# A minibinder interface with a bacterial pyrophosphokinase

The target is 2-amino-4-hydroxy-6-hydroxymethyldihydropteridine pyrophosphokinase from Desulfurobacteriaceae, or possibly one domain of it: MRVVLILGTNLGNRLDNLRRAEELIGKFVGRILVKSPILETPPFGVEKQPPFLNYGLLVETFHPPFELLNLLKWIERRVGRYRTFRWGPRVVDVDIVEYGNVKVDTPLLKIPHPGLRDRQFFREIYGYLNLYNRYEFKMKEKAWSSR

The starting design is a minibinder of 94 residues: MLDEEDVRELRRKLSKLEKGESIEGKVKSNPEIRYRVVRNSKGKYVVIVILGDAILPEEVDTEEEAVEALKKKVKKMIRLRDEGELFDYLDELE

Modelled complex:
């Protein structure tokens, strides 16, 4: 099943946090097909926070939605921990944005993610991943025809 | 704990598990503890043990390693539950 994930981090070494999360996603969630560009976004609200780095992944997964949710929570905790200390901060969030054509609307999990309606950077990342997937299909058709 | 019947059933299911497929089971003595084994596109086995929101994953190369990983993870999950440490299960995943 193809899923769209969006990662975000605004604490610590932001690029390293994303790299570590991506590695664990590739190992435990599934094959990463496409990565979006990384966007830097301002923090939400009036409170002072560092800016976020966000990017998206298109992933082929074997895990059903709720198990995927819990696996992603495990990954978030794993990235936030310093190697020598178990109390390391959680510094990355991983959201399930889309899970094939599945719809989930529960207190614990909403798919498609409401960020697609409510957050511009969600739509930008999602649009890139969806456009890239369609572009890759058109490129394969073009190569096939030119043979 | 995965007993002999659990292990026998697990081995039977694993022997038929192909790439892109998964198997599921419950621990007979503790049926609230579930497990899943996914054989990924690289032919490796991703084993997970599940109790409510807690999850203990591991990637291994062989069926025998998957059986051993499940035994260890089930034992660890039972310990976490019985000692009231489920909230800190991340530290028990090494």
């Amino acid at each position: 099943m193809r899923v769209v994930l969006i990662l975000g981090t605004n604490l610590g070494n932001r690029l390293d946090n994303l790299r570590r999360a991506e590695e664990l996603i590739g190992k435990f969630v599934g094959r990463i097909l496409v990565k979006s560009p990384i966007l830097e976004t301002p923090p939400f609200g009036v409170e002072k926070q560092p800016p976020f780095l966000n990017y998206g992944l298109l992933v082929e997964t074997f895990h059903p939605p709720f198990e995927l949710l819990n696996l992603l929570k495990w990954i978030e905790r794993r990235v936030g921990r310093y190697r020598t200390f178990r109390w390391g901060p959680r510094v990355v969030d991983v959201d399930i944005v889309e899970y094939g054509n599945v719809k989930v609307d529960t207190p614990l999990l909403k798919i498609p993610h409401p960020g697609l309606r409510d957050r511009q950077f969600f739509r930008e990342i999602y649009g890139y991943l969806n456009l890239y997937n369609r572009y890759e299909f058109k490129m394969k058709e073009k190569a096939w025809s030119s043979r | 704990m995965l007993d002999e019947e659990d292990v026998r059933e697990l081995r039977r299911k694993l022997s038929k598990l192909e790439k892109g497929e998964s198997i599921e089971g419950k621990v007979k003595s503790n049926p609230e503890i579930r497990y899943r084994v996914v054989r990924n596109s690289k032919g490796k086995y991703v084993v997970i043990v599940i109790l409510g929101d807690a999850i203990l994953p591991e990637e291994v190369d062989t069926e025998e390693e998957a059986v051993e990983a499940l035994k260890k993870k089930v034992k660890k999950m039972i310990r976490l539950r019985d000692e009231g440490e489920l909230f800190d299960y991340l530290d028990e995943l090494e």

The site combines hydrophobic and charged surfaces. The target's helices present Phe28, Leu71 and Trp74, along with the polar side chains of Lys27, Glu67, Asn70, Arg77 and Arg81, while a loop carries Phe62, His63 and Pro64. The starting binder meets this surface with its strands and with the helix and tail at its C-terminal end.

All structures and outcomes here are computed, and none has been confirmed by experiment. Each step mutates the reference, meaning the best design so far, and is ranked against it.

## The third helix and the loops

Step 1 changes aspartate 53 to glutamate, phenylalanine 87 to glutamine and glutamate 92 to asparagine. The design ranks higher and becomes the reference. Binder Glu53 grazes target Asn70, as the aspartate did. Gln87 gives up the phenylalanine's faint contact with target Arg77, while Asn92 comes just within reach of target Arg86 and Trp87.

The firmer gains are at unmutated binder residues, all with target Arg77: a hydrogen bond from the Leu90 backbone, a salt bridge from Asp91 and packing from Leu93. The end of the binder may be settling better against this arginine, though no single mutation can be credited.

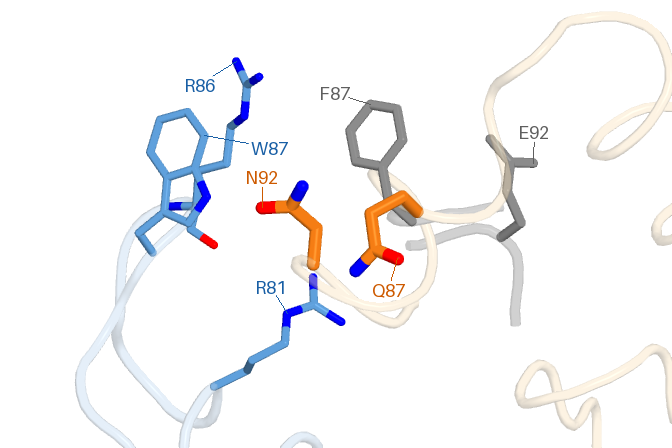
Glutamate 92 to asparagine and phenylalanine 87 to glutamine near target Arg81, Arg86 and Trp87, with the old binder laid onto the new pose, old side chains in gray, new ones in orange and target residues in blue. The close-ups each come from a single predicted structure, whose polar contacts are dashed; the text follows the consensus of the predictions, so the two can differ.

## The strands facing Glu67 and the hydrophobic patch

Step 2 replaces arginine 36 with glutamine. It ranks far lower, and the reference stands. From the second strand, binder Arg36 lies against target Pro64 and forms a salt bridge with Glu67, whereas the mutant has no reliably predicted pose. Glutamine is shorter and uncharged, which suggests that the arginine's reach, its charge or both help to locate the binder.

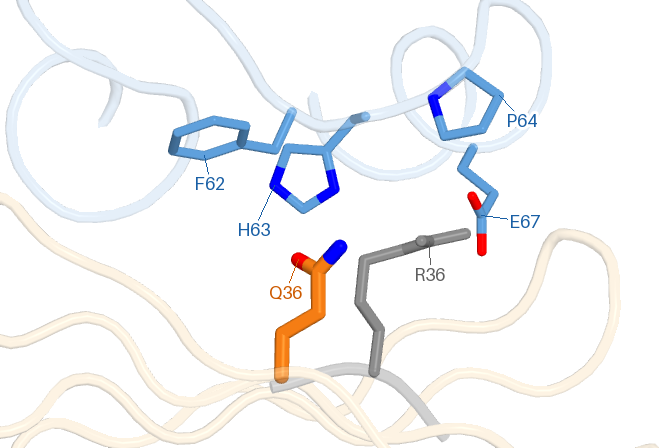
Arginine 36 to glutamine, with target Phe62, His63, Pro64 and Glu67.

Step 3 combines isoleucine 55 to leucine, glutamate 59 to serine and tyrosine 89 to tryptophan. The combination ranks lower and is dropped. Locally, it looks promising. On the fourth strand, Leu55 keeps the contacts with target Asn70 and Leu71 and adds Trp74, and Ser59 still meets Lys27 and Phe28. On the third helix, Trp89 rests against target Trp74, which the tyrosine only brushed.

Elsewhere, however, binder Ile50 loses its contact with target Glu67, and Asp91 loses its salt bridge with Arg77. Extra packing around Trp74 may come at the cost of a shifted fit, but the responsible mutation cannot be singled out.

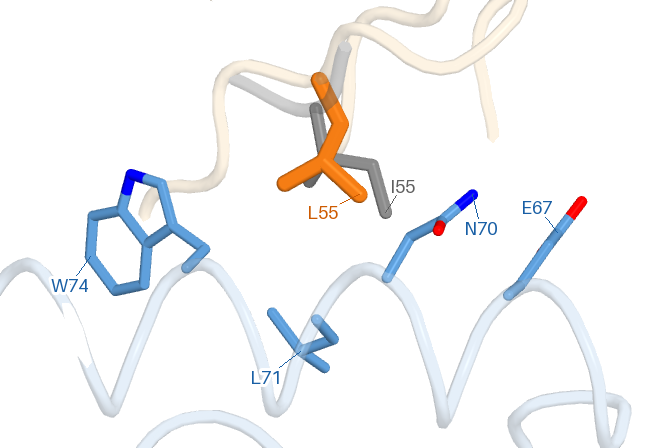
Isoleucine 55 to leucine, with target Glu67, Asn70, Leu71 and Trp74.

Step 4, proline 57 to phenylalanine, ranks far lower and is discarded. Binder Pro57, on the fourth strand, nestles against target Phe28, Leu71 and Trp74. An aromatic ring might seem well suited to that patch, yet the prediction no longer places the binder with confidence. Phenylalanine lacks both the compact shape of proline and its restraint on the backbone, and either could matter.

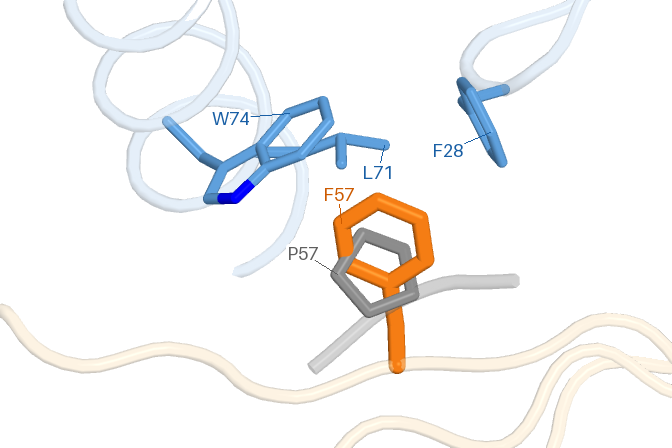
Proline 57 to phenylalanine, with target Phe28, Leu71 and Trp74.

Step 5 mutates the neighboring glutamate 58 to phenylalanine. The design ranks about level with the reference and is not adopted. Both side chains only skim target Phe28. Binder Ile55 gains a contact with target Glu67, while the Leu90 backbone loses its hydrogen bond to Arg77. Adjacent side chains in a strand usually point in opposite directions, which may explain why position 58 accepts a ring that position 57 does not.

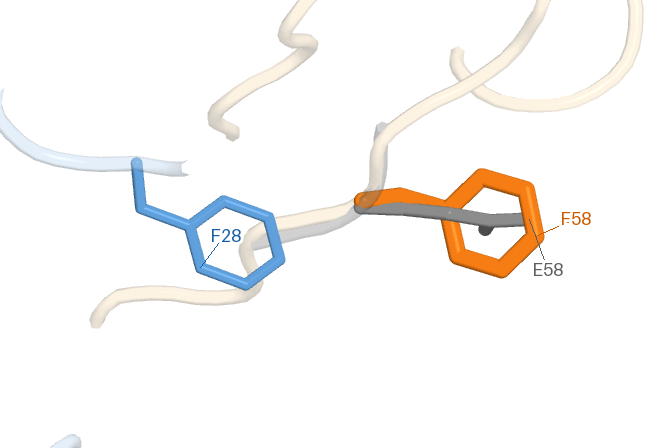
Glutamate 58 to phenylalanine, beside target Phe28.

In step 6, proline 57 to alanine is joined by glutamate 58 to glutamine and asparagine 92 to glutamate. This design ranks far lower, so none is kept. No dependable pose emerges to compare with the proline's packing on target Phe28, Leu71 and Trp74. Position 57 is the likeliest cause, since position 58 has tolerated a larger change and Glu92 was present at the start. If so, a small side chain is not enough to replace proline.

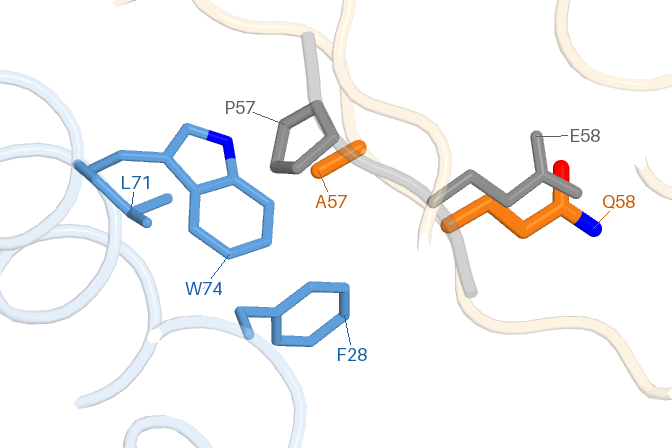
Proline 57 to alanine and glutamate 58 to glutamine, with target Phe28, Leu71 and Trp74.

Step 7 turns arginine 34 into glutamate. The mutant ranks lower and is set aside. Binder Arg34, on the second strand, forms a salt bridge with target Glu67, but Glu34 makes no lasting contact. Reversing the charge removes an attraction and probably introduces repulsion. The penalty is smaller than at position 36, suggesting that the two arginines are not equally important.

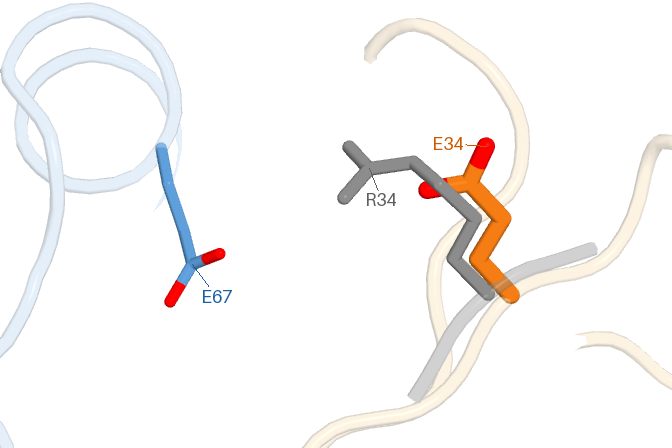
Arginine 34 to glutamate, with target Glu67.

Step 8 tries proline 57 to leucine, which ranks far lower and leaves the reference in place. Once more, the proline's contacts with target Phe28, Leu71 and Trp74 give way to an uncertain pose. Phenylalanine, leucine and, alongside other mutations, alanine all give this result despite their range of sizes. The patch appears to need proline's particular shape or backbone geometry, beyond simple hydrophobicity.

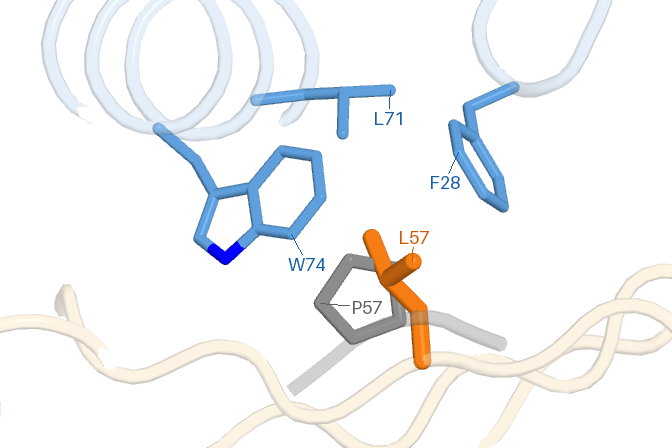
Proline 57 to leucine, with target Phe28, Leu71 and Trp74.

## The Phe62 loop and the target's arginines

Step 9 exchanges glycine 20 for asparagine. It ranks higher, and Asn20 is carried forward. This position on the binder's first strand makes only glancing contact with target Phe62, before and after, and binder Asp91 actually loses its salt bridge with target Arg77. The contacts do not explain the gain.

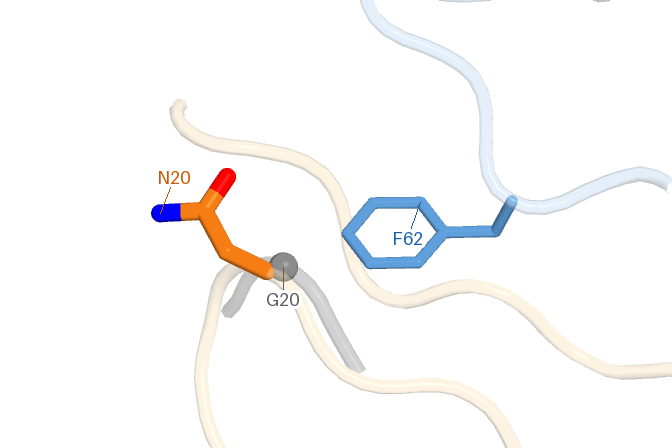
Glycine 20 to asparagine, near target Phe62.

Step 10 makes three mutations: isoleucine 50 to threonine, leucine 93 to proline and glutamate 94 to aspartate. Together they rank higher, giving a new reference. In the tail, Leu93 lay against target Trp74 and Arg77, whereas Pro93 meets Arg77 and Trp87 and makes a backbone hydrogen bond to Arg81. Glu94 had no steady partner, but the backbone of Asp94 forms hydrogen bonds with target Arg78 and Arg81. Proline may stiffen the tail so that its backbone oxygens face these arginines, which are good hydrogen bond donors.

On the third strand, Thr50 loses the isoleucine's contact with target Glu67, while binder Ile48 now reaches His63 and Leu71. The salt bridge from binder Arg34 to Glu67 also disappears, so the penalty in step 7 may have owed more to repulsion than to a missing bridge. The gain here belongs to the three mutations as a set.

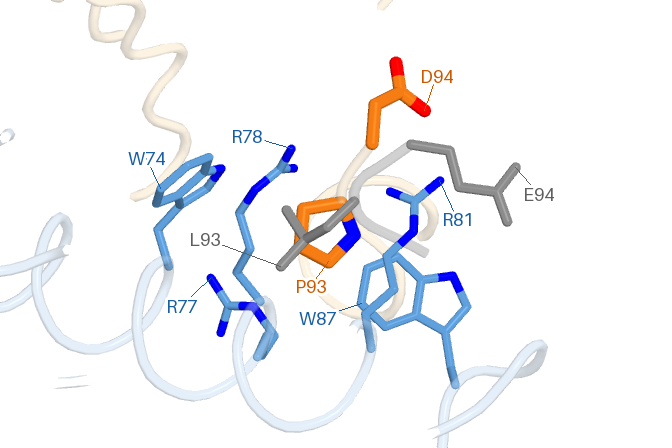
Leucine 93 to proline and glutamate 94 to aspartate, with target Trp74, Arg77, Arg78, Arg81 and Trp87.

Step 11 changes arginine 36 to lysine, glutamate 58 to alanine and aspartate 94 to phenylalanine. The result ranks far lower and is not retained. Lys36 preserves the packing and salt bridge with target Glu67, but trades the contact with Pro64 for a hydrogen bond to the Phe62 backbone. Ala58 remains marginal to target Phe28. Phe94 leans on target Arg81, without the backbone hydrogen bonds to Arg78 and Arg81.

Binder Ser22 also leaves target Phe62, and Ile48 leaves His63 and Leu71. With losses in both the strands and the tail, the cause is unresolved, but keeping a positive charge at position 36 does not protect this combination.

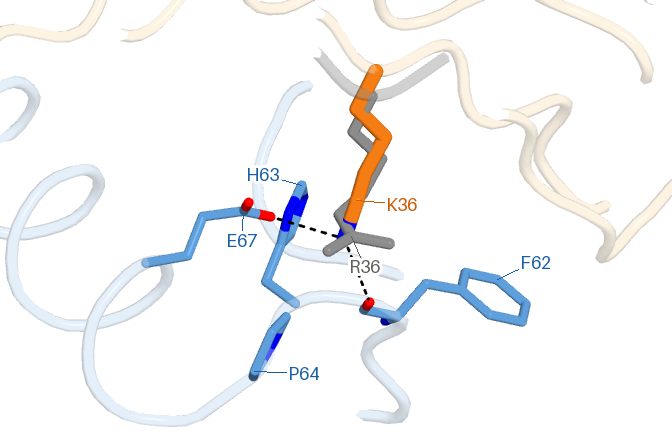
Arginine 36 to lysine, with target Phe62, His63, Pro64 and Glu67.

Step 12, serine 22 to alanine, ranks lower, so the serine stays. On the first strand, binder Ser22 sits against target Phe62, a contact that alanine does not hold. Binder Arg36 also stops packing against target Glu67. Only a hydroxyl group has been removed, which suggests that it helps to seat this strand against the aromatic ring.

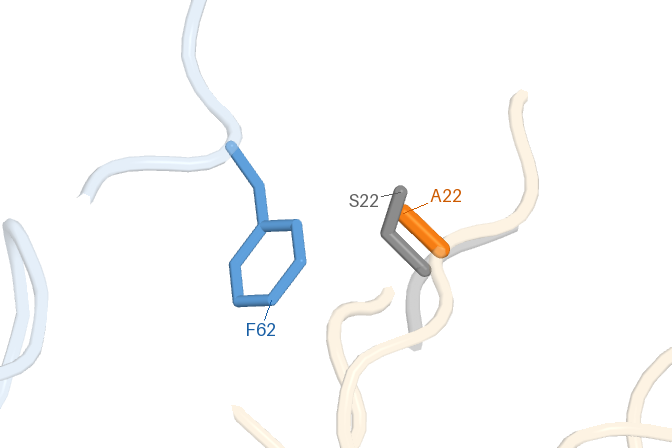
Serine 22 to alanine, beside target Phe62.

## Around His63 and Arg77

Step 13 converts isoleucine 48 to threonine. The design ranks higher and takes over as the reference. On the third strand, Thr48 keeps the contact with target His63 but gives up Leu71. Binder Thr50 now packs against target Glu67, while Arg36 loses its packing there and keeps its salt bridge. Threonine retains the branching that suits a strand, and its smaller, more polar side chain may fit better beside His63 and Glu67.

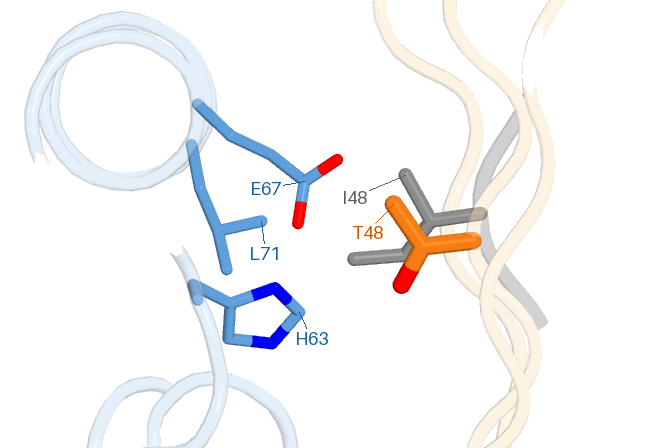
Isoleucine 48 to threonine, with target His63, Glu67 and Leu71.

Step 14 substitutes methionine for leucine 90 in the third helix. The ranking is essentially unchanged, and leucine is retained. Binder Leu90 makes a backbone hydrogen bond to target Arg77, which Met90 only grazes. Step 5 also lost this bond without a clear penalty, so it probably contributes little by itself.

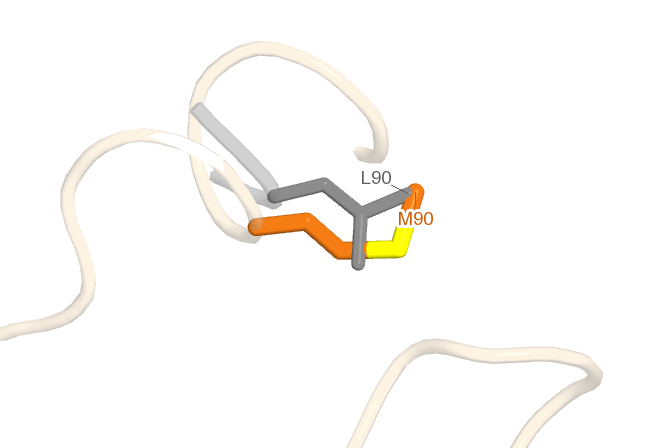
Leucine 90 to methionine, with no target residue close enough to be drawn.

Step 15 brings together glutamate 21 to tyrosine, arginine 36 to tyrosine and leucine 90 to glutamate. It ranks far lower, and the reference holds. Tyr21 loses a faint contact with target Phe62. Tyr36 covers target Pro64 and Glu67 but cannot form the salt bridge. Glu90 has only a slight contact with target Arg81 in place of the hydrogen bond to Arg77.

Binder Asn20 gains packing on target Phe62, and the Gly52 backbone gains a hydrogen bond to Asn70. Against this, binder Thr48, Thr50 and Tyr89 lose their respective contacts with His63, Glu67 and Trp74. Losing Arg36 is a plausible cause, given step 2, although the other mutations may contribute.

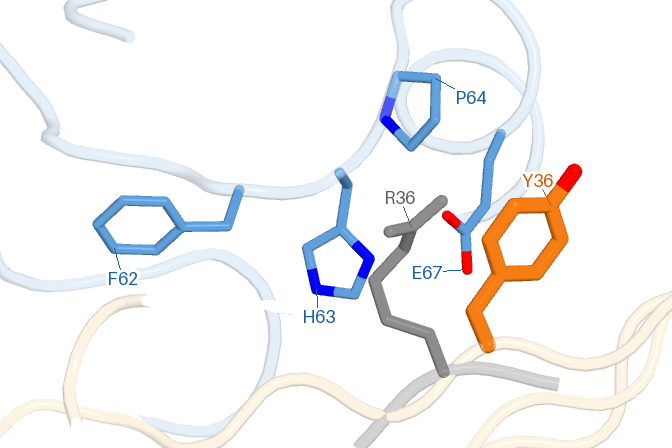
Arginine 36 to tyrosine, with target Phe62, His63, Pro64 and Glu67.

## The whole interface

The best design is that of step 13, which also carries the mutations of steps 1, 9 and 10. It ranks far higher than the starting design, and its interface is predicted with confidence.

Its sequence is: MLDEEDVRELRRKLSKLEKNESIEGKVKSNPEIRYRVVRNSKGKYVVTVTLGEAILPEEVDTEEEAVEALKKKVKKMIRLRDEGELQDYLDNPD

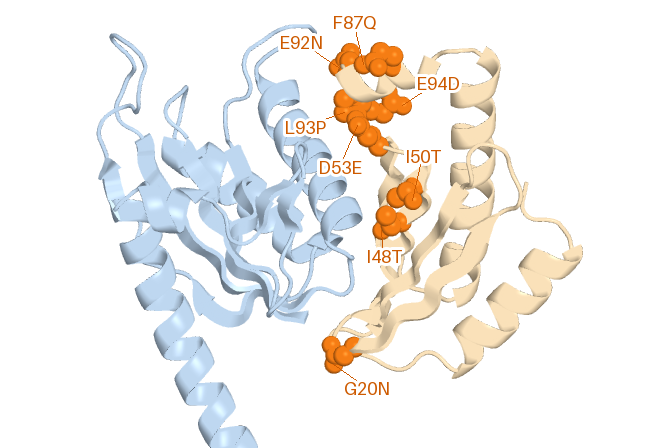
The final complex, with the target in pale blue, the binder in pale orange and side chains that differ from the start as orange spheres.

The predictions favor two anchors on the binder's strands. One is Pro57, set against target Phe28, Leu71 and Trp74 and flanked by Ile55 and Val46. The other is Arg36, which both lies against target Pro64 and pairs with Glu67. Around them, small side chains suit the target's loop and the neighboring helix: Ser22 and Val38 at Phe62, Thr48 at His63 and Thr50 at Glu67.

At the other end of the site, the favored design offers Tyr89 as a hydrogen bond partner for target Trp74. Its residues 90, 91, 93 and 94 present their backbone to target Arg77, Arg78 and Arg81, in a tail that ends with proline and aspartate.

The predictions weigh against replacing Pro57 or Arg36, placing a negative charge at position 34 and trimming Ser22 to alanine. Positions 58 and 90 show some tolerance, but added hydrophobic bulk brings no gain in any design that tries it.